Our target is an AraC family transcriptional regulator from Pseudomonadota, and we approach it with a 64-residue minibinder of three helices.

The target sequence: MDPLSEVLTQLSSQHSFFGGLKAGGDWAVRFPAPQGEKFNVLVRGACWLAVEGEDRPIRLQAGDCFLLSRGRPLLIGSDLSLPALESEEIYRHAVNGVAHCGSADDCFLVGGRFAFGDEAELLFDSLPPVAVIKSDSDQASVLRWALQRLAHELCTPSPGGALMVQHLGHIMLVQVLRMYLEQEAATTPGWLSALSEPRIGAAIQAIHAHPARRWTVEALADVAGVSRSTLALRFKQAAGFSPLEYVLRWRMQLATRSLRNTRLTVSSIAQALGYESDSAFSNAFKRIIKCSPRVYRERARAVVAQAESAARVDA

The starting binder: SEKKFKKVMKKLIKILKKNGIGPDDPDYEWTLEKFEKRYYKYPGEIPDDDESIYNAFMAIMLMY

Structure prediction before any mutation:
């Protein structure tokens, strides 16, 4: 499985929520810092976007998307000089996550938020604080189809709609990231752009294909077809970690998945990830995850037990 | 009333579970806090029926 699919498979097991904003006339809305990553696509109309810490507002037109990954407050509107309403005020009466603002309905944004845990850090740390994707590429047809379908599902309840919204949202996320990669990969360093670079991308792909292998900087340099010093420098520039730290972090993400989703012993998980001793695995896990593998699993099981107890409490 | 609030919060906890937000999730306590604040800030706007509670939950997920 390719590295992007492996990372996004983790994300698809996390909670995400999709809704929208209908607006028109003279309007402006202020959103506080997002809880998680914010993703939106403009279905119709046009608007301005200003993100705290960014120098210039951005003009969005139908089909354009933005992805916010750094938890910064934002302002959206027909004219950003207008007095802004707080998002809390306009979402008070939202139905199925769709809010209304202003005097008309000439602008419609659809999107959502993703609750990406630390597991998605590689992907989102590689993106700029504001990633804007324009709709003028050949790949936009898949995004346009998914967007129109998602907008319909949000506004017209039907059987299976909640599941449709979820899957369409994930299709749109994958497509937006592909379009961003085509648009920006050669000019924006980071993990996502590193995947398309033939040499460093080959090293990353090898790590994801063989996480249990006893990787060395020399072995990864051989895979990439570069010297050890070139690998160490370029890999850190591209992925944000040294090659061996990347291997460690990927192994720990695989370990958390196994601890949550299987009954395998800590020893079996450690062995499957290439650790010769349980203590070596546990020390590495504590360093990255900040708790022991046993405590991590117990917390996951406690979530199930607490949910069962809460469900049995009468009002 | 306190009885109504407890009933509403019990239903909210079920919604959180169904949406993958268990007690270990960073959003669990955050969501409960934001919902409680909204419940008391705008009295009577969140009746104790499932649809109203779900709509308020979705609004909280999306206003941030």
């Amino acid at each position: 499985m390719d590295p992007l699919s492996e990372v996004l498979t983790q994300l698809s097991s996390q909670h995400s929520f999709f809704g929208g904003l209908k607006a028109g006339g003279d309007w402006a809305v202020r959103f506080p810092a997002p809880q998680g990553e914010k993703f939106n696509v403009l279905v119709r109309g046009a608007c301005w976007l200003a993100v705290e810490g960014e120098d210039r507002p951005i003009r969005l037109q139908a089909g354009d998307c933005f992805l916010l990954s750094r938890g910064r407050p934002l302002l959206i509107g027909s004219d950003l000089s207008l007095p802004a309403l707080e998002s809390e005020e306009i979402y008070r009466h939202a139905v199925n996550g769709v809010a209304h603002c202003g005097s008309a309905d000439d602008c419609f944004l659809v999107g959502g938020r993703f609750a990406f845990g630390d597991e998605a850090e590689l992907l989102f740390d590689s993106l700029p604080p504001v990633a804007v994707i324009k709709s003028d590429s050949d790949q936009a047809s898949v995004l346009r189809w998914a967007l129109q379908r998602l907008a319909h599902e949000l506004c017209t309840p039907s059987p299976g709609g909640a599941l449709m919204v979820q899957h369409l949202g994930h299709i749109m996320l994958v497509q937006v990231l592909r379009m961003y990669l085509e648009q920006e990969a050669a000019t924006t360093p980071g993990w996502l752009s590193a995947l398309s670079e033939p040499r460093i991308g080959a090293a990353i792909q090898a790590i994801h294909a063989h996480p249990a292998r006893r990787w060395t900087v020399e072995a990864l340099a051989d895979v990439a077809g570069v010297s050890r010093s070139t690998l160490a420098l370029r890999f850190k520039q591209a992925a944000g970690f040294s090659p061996l730290e990347y291997v460690l972090r990927w192994r720990m993400q695989l370990a958390t998945r196994s601890l949550r989703n299987t009954r395998l012993t800590v020893s079996s998980i450690a062995q499957a990830l290439g650790y010769e001793s349980d203590s070596a695995f546990s020390n590495a896990f504590k360093r990255i995850i900040k708790c022991s593998p046993r405590v991590y699993r117990e917390r996951a099981r406690a979530v199930v037990a607490q949910a069962e107890s809460a469900a049995r409490v009468d009002a | 009333s306190e009885k109504k609030f407890k009933k509403v919060m019990k239903k909210l906890i079920k919604i959180l579970k169904k949406n993958g937000i268990g007690p270990d999730d960073p959003d669990y306590e955050w969501t409960l806090e934001k919902f409680e604040k909204r419940y008391y800030k705008y009295p009577g706007e969140i009746p104790d029926d499932d649809e109203s509670i779900y709509n308020a939950f979705m609004a909280i997920m999306l206003m941030y």

The site combines aromatic target residues, Phe17 and Tyr91, with polar and charged ones: His15, Gln35, Glu88, Arg92 and Arg113. The binder also reaches the target's C-terminal region. Every structure and outcome that follows is computed, so take each as a plausible prediction that no experiment has checked. We compare each design with its parent, the best design so far.

## Design 1: N19K + Y64E

In the parent, binder Asn19 rests against target Phe17, and binder Tyr64 against target Pro32. The edited design scores far below it. No reliable bound structure emerges, so contacts cannot tell us which edit is responsible.

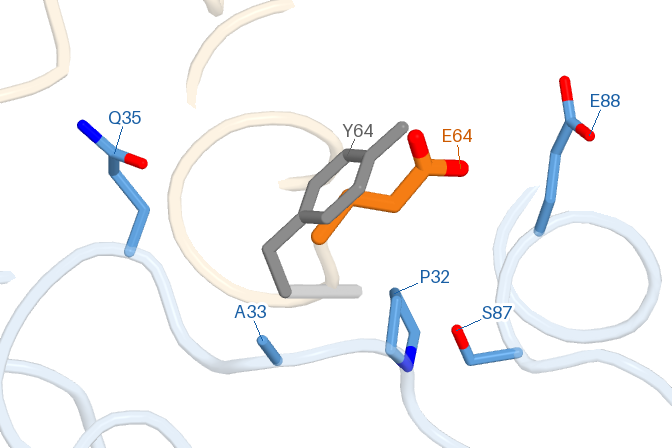
Y64E laid onto the parent's pose near target Pro32 and Glu88, with the old side chain gray, the new one orange and target residues blue. These views use one predicted model apiece and draw its polar contacts as dashes; the description keeps to bonds found in a majority of the models.

## Design 2: K10R + N55W

Binder Lys10 hydrogen-bonds to the backbone of target Val313 and forms a salt bridge with Asp314, while binder Asn55 grazes the target's Ala94 to Asn96 loop. Predicted binding is far weaker, and the binder's placement is again uncertain. Tryptophan may be too bulky beside that loop, but the arginine could also be responsible.

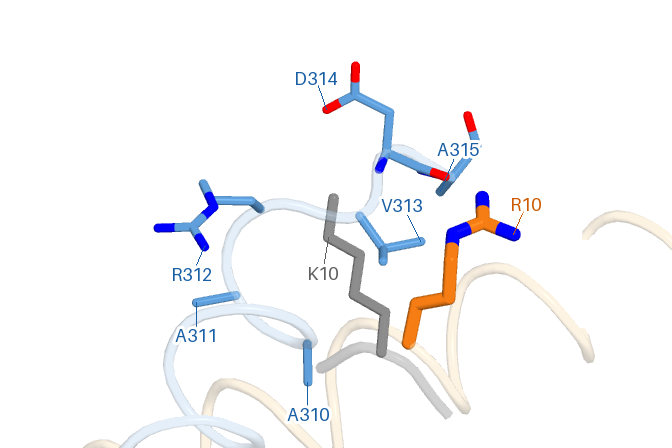
K10R laid onto the parent's pose, beside target Val313 and Asp314.

## Design 3: I13L + K14G + Y42E

Binder Ile13 and Lys14 make no lasting target contact, whereas Tyr42 lies against target Glu88 and Arg92. Predicted affinity is lower. The new Leu13 reaches target Ala311, but Glu42 loses the tyrosine's contacts. Repulsion from target Glu88 is a possible cause, as is glycine loosening the first helix.

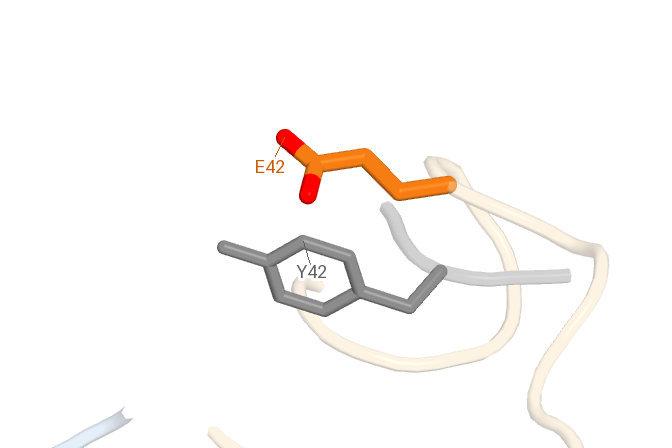
Y42E, with the parent laid onto the new pose and no target residue near enough to draw.

## Design 4: K6R + M58L

Binder Lys6 has no steady partner on the target, and Met58, in the third helix, touches target Phe17. This design scores above the parent, and both edits carry forward.

Leu58 keeps target Phe17 and adds Asn96 and Gly97, while Arg6 only brushes the target. Binder Asn55, Met61 and Leu62 gain hydrogen bonds involving backbone atoms. The branched leucine probably seats the helix more snugly, though the edits are not tested separately.

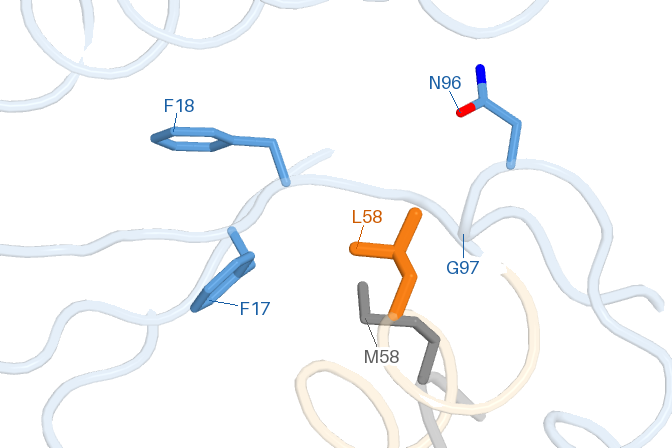
M58L among target Phe17, Phe18, Asn96 and Gly97.

## Design 5: D27F + W30L

In the second helix, binder Asp27 pairs with target Arg113 and touches His15; both it and binder Trp30 hydrogen-bond to target Gln35. The result is much weaker predicted binding. Phe27 lies against target Gln35 and Arg113, and Leu30 hardly reaches Gln35. Giving up several polar interactions together may be the cost.

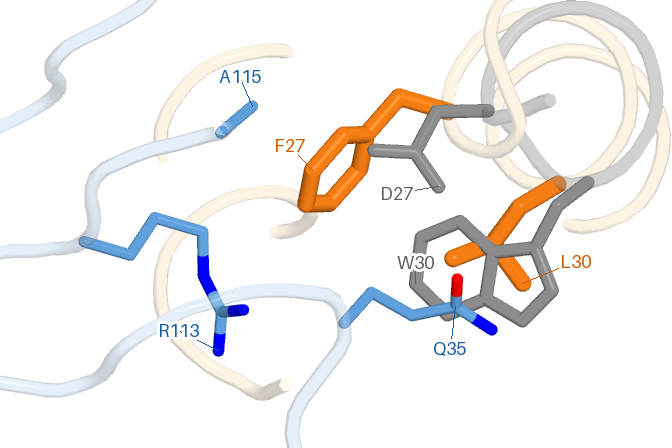
D27F + W30L near target Gln35 and Arg113, with the parent laid onto the new pose.

## Design 6: W30L + R38W + L62M

Binder Trp30 engages target Gln35, and binder Arg38 touches target Arg92 and bonds to its backbone. Binder Leu62 sits among target Phe17, Phe18, Gly19, Tyr91 and Gly97. Predicted affinity is higher, making this our new parent.

Met62 keeps those neighbours and adds target Arg113. Trp38 lies against target Arg92, Leu30 touches Gln35, and binder Lys34 gains a salt bridge to target Glu88. Flexible methionine may fit the pocket better, and an aromatic ring may suit Arg92 better than another positive charge, but no single edit can take the credit.

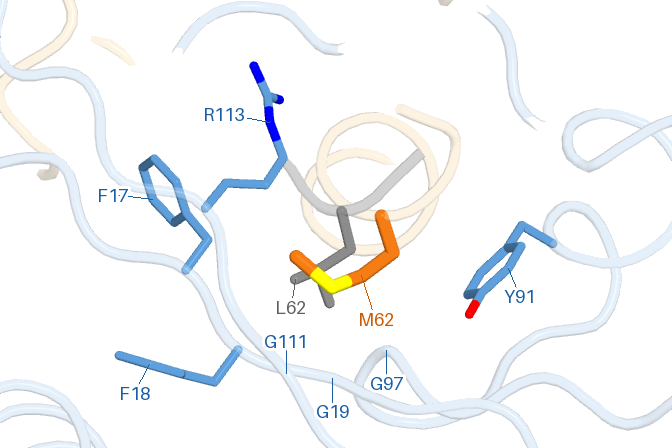
L62M surrounded by target Phe17, Tyr91, Gly97 and Arg113.

## Design 7: E29D + T31V

Neither Glu29 nor Thr31 of the binder holds a target contact. The design scores about level with the parent, which we keep. Asp29 skims target Ala307 and Val31 finds no partner, suggesting that these positions contribute little to the interface.

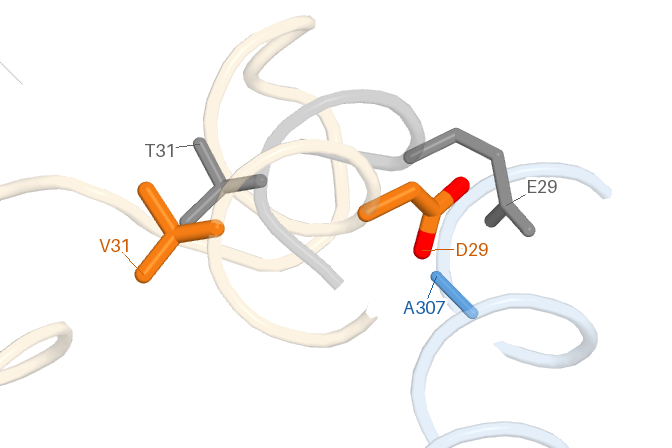
E29D + T31V with target Ala307.

## Design 8: I21V + D27F + M63V

Binder Ile21 touches target His15 and Phe17, and binder Asp27 pairs with target Arg113. Binder Met63 rests on target Glu88 and Tyr91. Predicted binding is essentially unchanged, so the parent stays.

Phe27 now meets target Phe17, Arg113, Phe114 and Ala115, and Val63 adds target Pro32. However, Val21 loses target His15, and binder Met62 loses target Phe17 and Gly97. The gains and losses plausibly cancel.

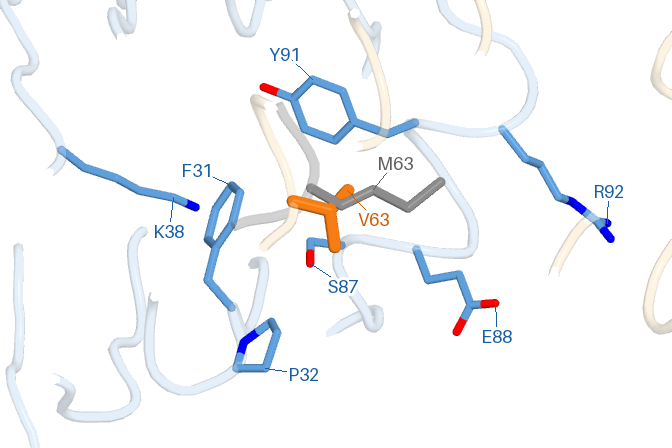
M63V among target Pro32, Lys38, Ser87, Glu88 and Tyr91.

## Design 9: P23V + D25M + Y42Q

These are binder loop positions: Pro23 touches target Val303, Asp25 grazes target His15 and Ala115, and Tyr42 leans on target Arg92. Here predicted affinity is far lower. All three replacements find contacts, but the binder shifts and its Trp38 leaves target Arg92. Losing the rigid proline may change the loop shape that positions the helices.

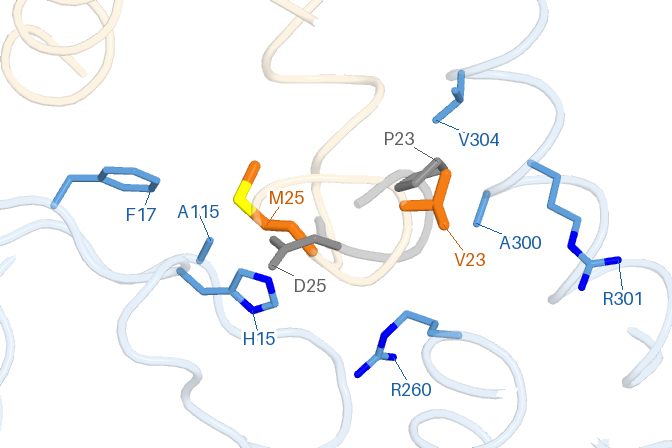
P23V + D25M near target His15, Phe17, Ala300 and Val304, with the parent laid onto the new pose.

## Design 10: D27F + M61L + M63V

We return to binder Asp27, paired with target Arg113, and Met63, on target Glu88 and Tyr91. Binder Met61 touches target Phe17 and bonds through its backbone to Arg113. Predicted affinity holds roughly steady, and the edits are not kept.

Leu61 preserves the methionine's contacts, while Phe27 and Val63 pack as in design 8. Binder Met62 again loses target Phe17, which may offset the added packing.

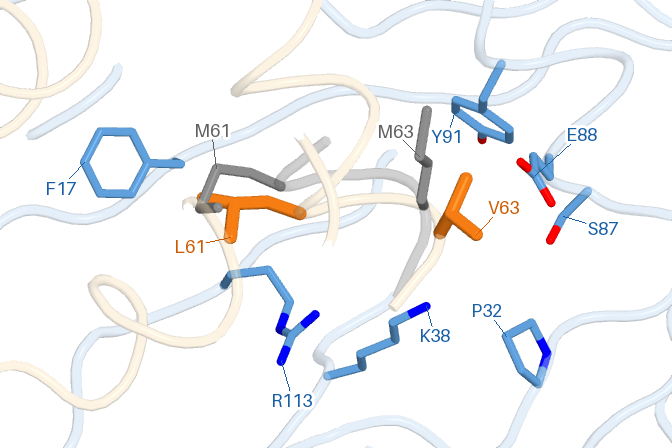
M61L + M63V with target Phe17, Pro32, Tyr91 and Arg113.

## Design 11: R6H + Y64R

Binder Arg6 brushes target Val313 and Asp314; binder Tyr64 touches target Pro32 and bonds through its backbone to target Lys38. This pair scores below the parent. His6 makes no steady contact. Arg64 retains the tyrosine's contacts but brings positive charge near target Arg113, a likely source of repulsion.

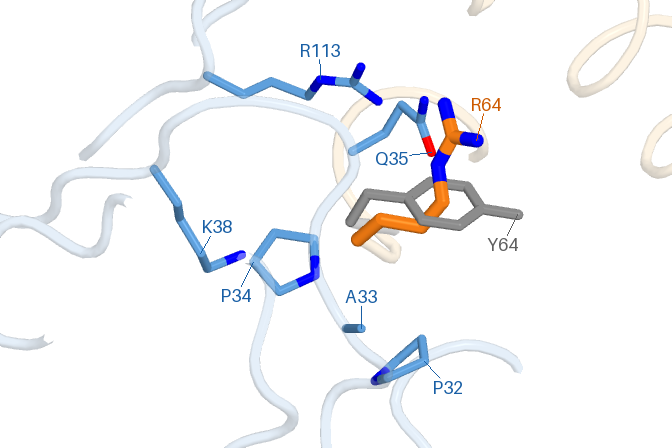
Y64R beside target Pro32, Lys38 and Arg113.

## Design 12: R6K + L58M + M63T

Two edits restore starting residues, replacing binder Arg6 at the fringe and Leu58 against target Phe17, Asn96 and Gly97. The third replaces Met63, on target Glu88 and Tyr91. Predicted binding weakens sharply.

Met58 retains only target Phe17, and Thr63 loses target Tyr91. Poorer packing along the third helix is the likely reason. Valine, similar in size to threonine, keeps that tyrosine contact, so polarity may matter more than size at position 63.

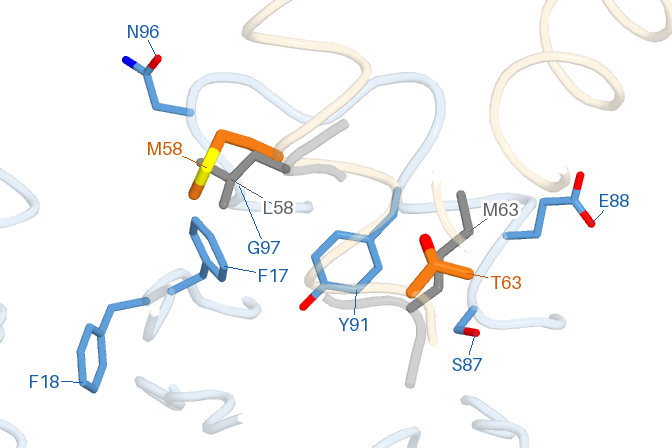
L58M + M63T with target Phe17, Glu88, Tyr91, Asn96 and Gly97.

## Design 13: N19T + L58A

Binder Asn19 and Leu58 both touch target Phe17, with the leucine also reaching Asn96 and Gly97. We get lower predicted affinity. Thr19 merely grazes target His15, and Ala58 has no lasting contact. Alanine is probably too short, although either edit could hurt by uncovering Phe17.

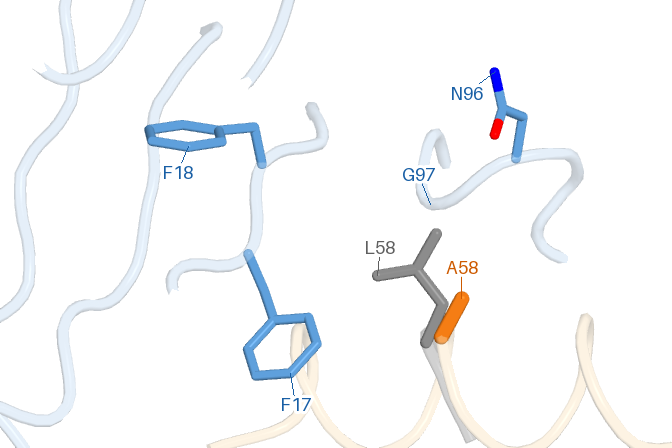
L58A facing target Phe17, Phe18, Asn96 and Gly97.

## Design 14: K10R + W38I

Binder Lys10 lies against target Asp314, and binder Trp38 against target Arg92. The parent scores above this design. Arg10 touches target Ala311 instead, Ile38 touches target Glu88, and binder Asn19 and Pro23 lose their packing. The missing ring may matter, but K10R also appears in design 2 and could contribute both times.

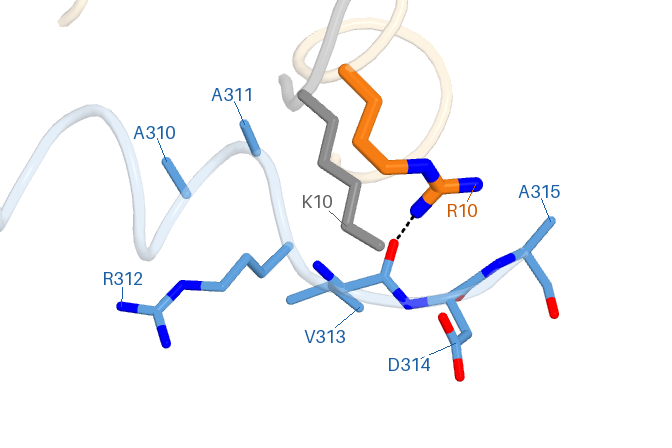
K10R near target Ala311, Val313 and Asp314.

## Design 15: D27E + L30V

Binder Asp27 makes its salt bridge to target Arg113, and binder Leu30 touches target Gln35. Binding is predicted to be weaker. Glu27 preserves the bridge, but Val30 loses contact and binder Met62 leaves target Arg113. Valine's shorter reach and lower helix preference could both contribute.

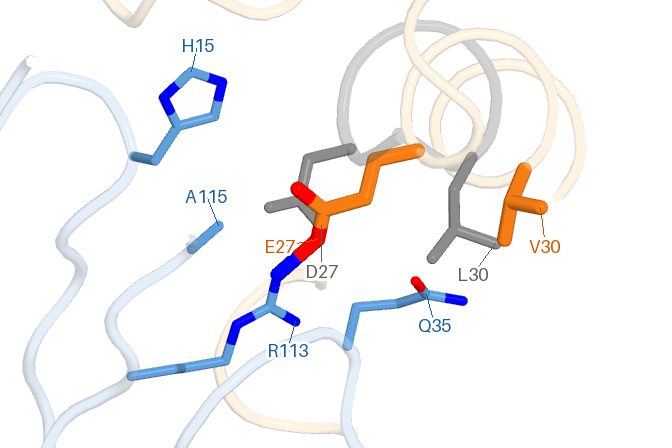
D27E + L30V with target His15, Gln35 and Arg113.

## Design 16: R6Y + I21A + F57H

Binder Arg6 skims target Val313 and Asp314. Binder Ile21 and Phe57 both rest on target Phe17, with the isoleucine also on His15. The design scores far below the parent and has no dependable pose. Removing hydrophobic cover from Phe17 is a reasonable suspicion, but we have no new contacts to check it against.

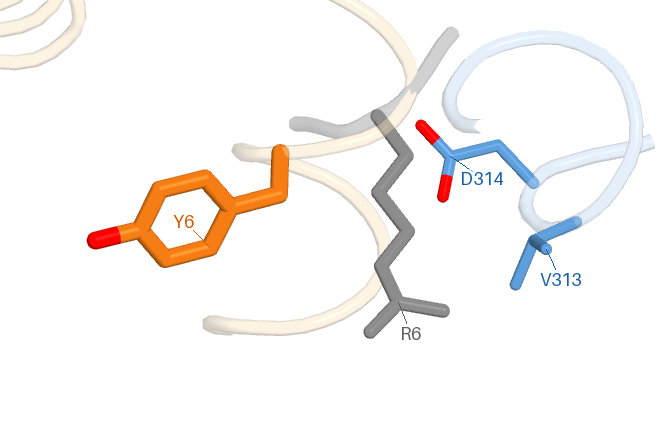
R6Y laid onto the parent's pose, near target Val313 and Asp314.

## What the target asks of a binder

The best overall is design 6, which carries K6R + W30L + R38W + M58L + L62M and scores far above the start.

Its sequence: SEKKFRKVMKKLIKILKKNGIGPDDPDYELTLEKFEKWYYKYPGEIPDDDESIYNAFLAIMMMY

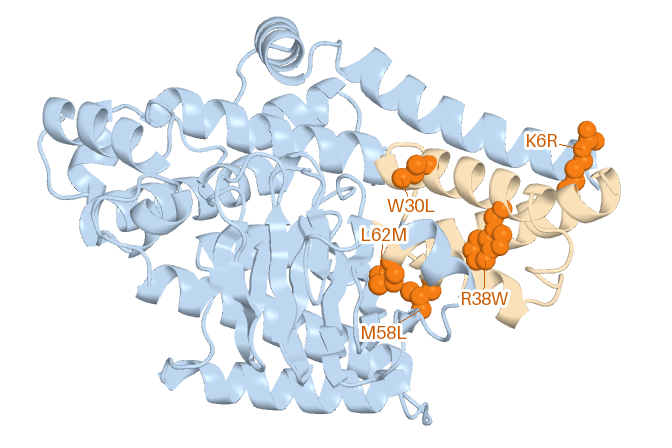
The final complex, with the target pale blue, the binder pale orange and side chains that differ from the start as orange spheres.

The predictions favor a hydrophobic third helix spanning target Phe17 and Tyr91. On the binder, that means leucine at 58, methionine at 62 and a nonpolar side chain at 63, supported by Ile21, Phe57 and methionine or leucine at 61.

Around this core, they favor binder Trp38 and Tyr42 against target Arg92, and enough reach at binder position 30 to meet target Gln35. Binder Asp27 complements target Arg113, although phenylalanine there is tolerated in designs that also carry M63V.

They disfavor small or polar replacements in the hydrophobic core, either charge at binder position 64, arginine at 10, and loop changes that shift the pose. Since every design combines edits, these preferences remain inferences about individual positions.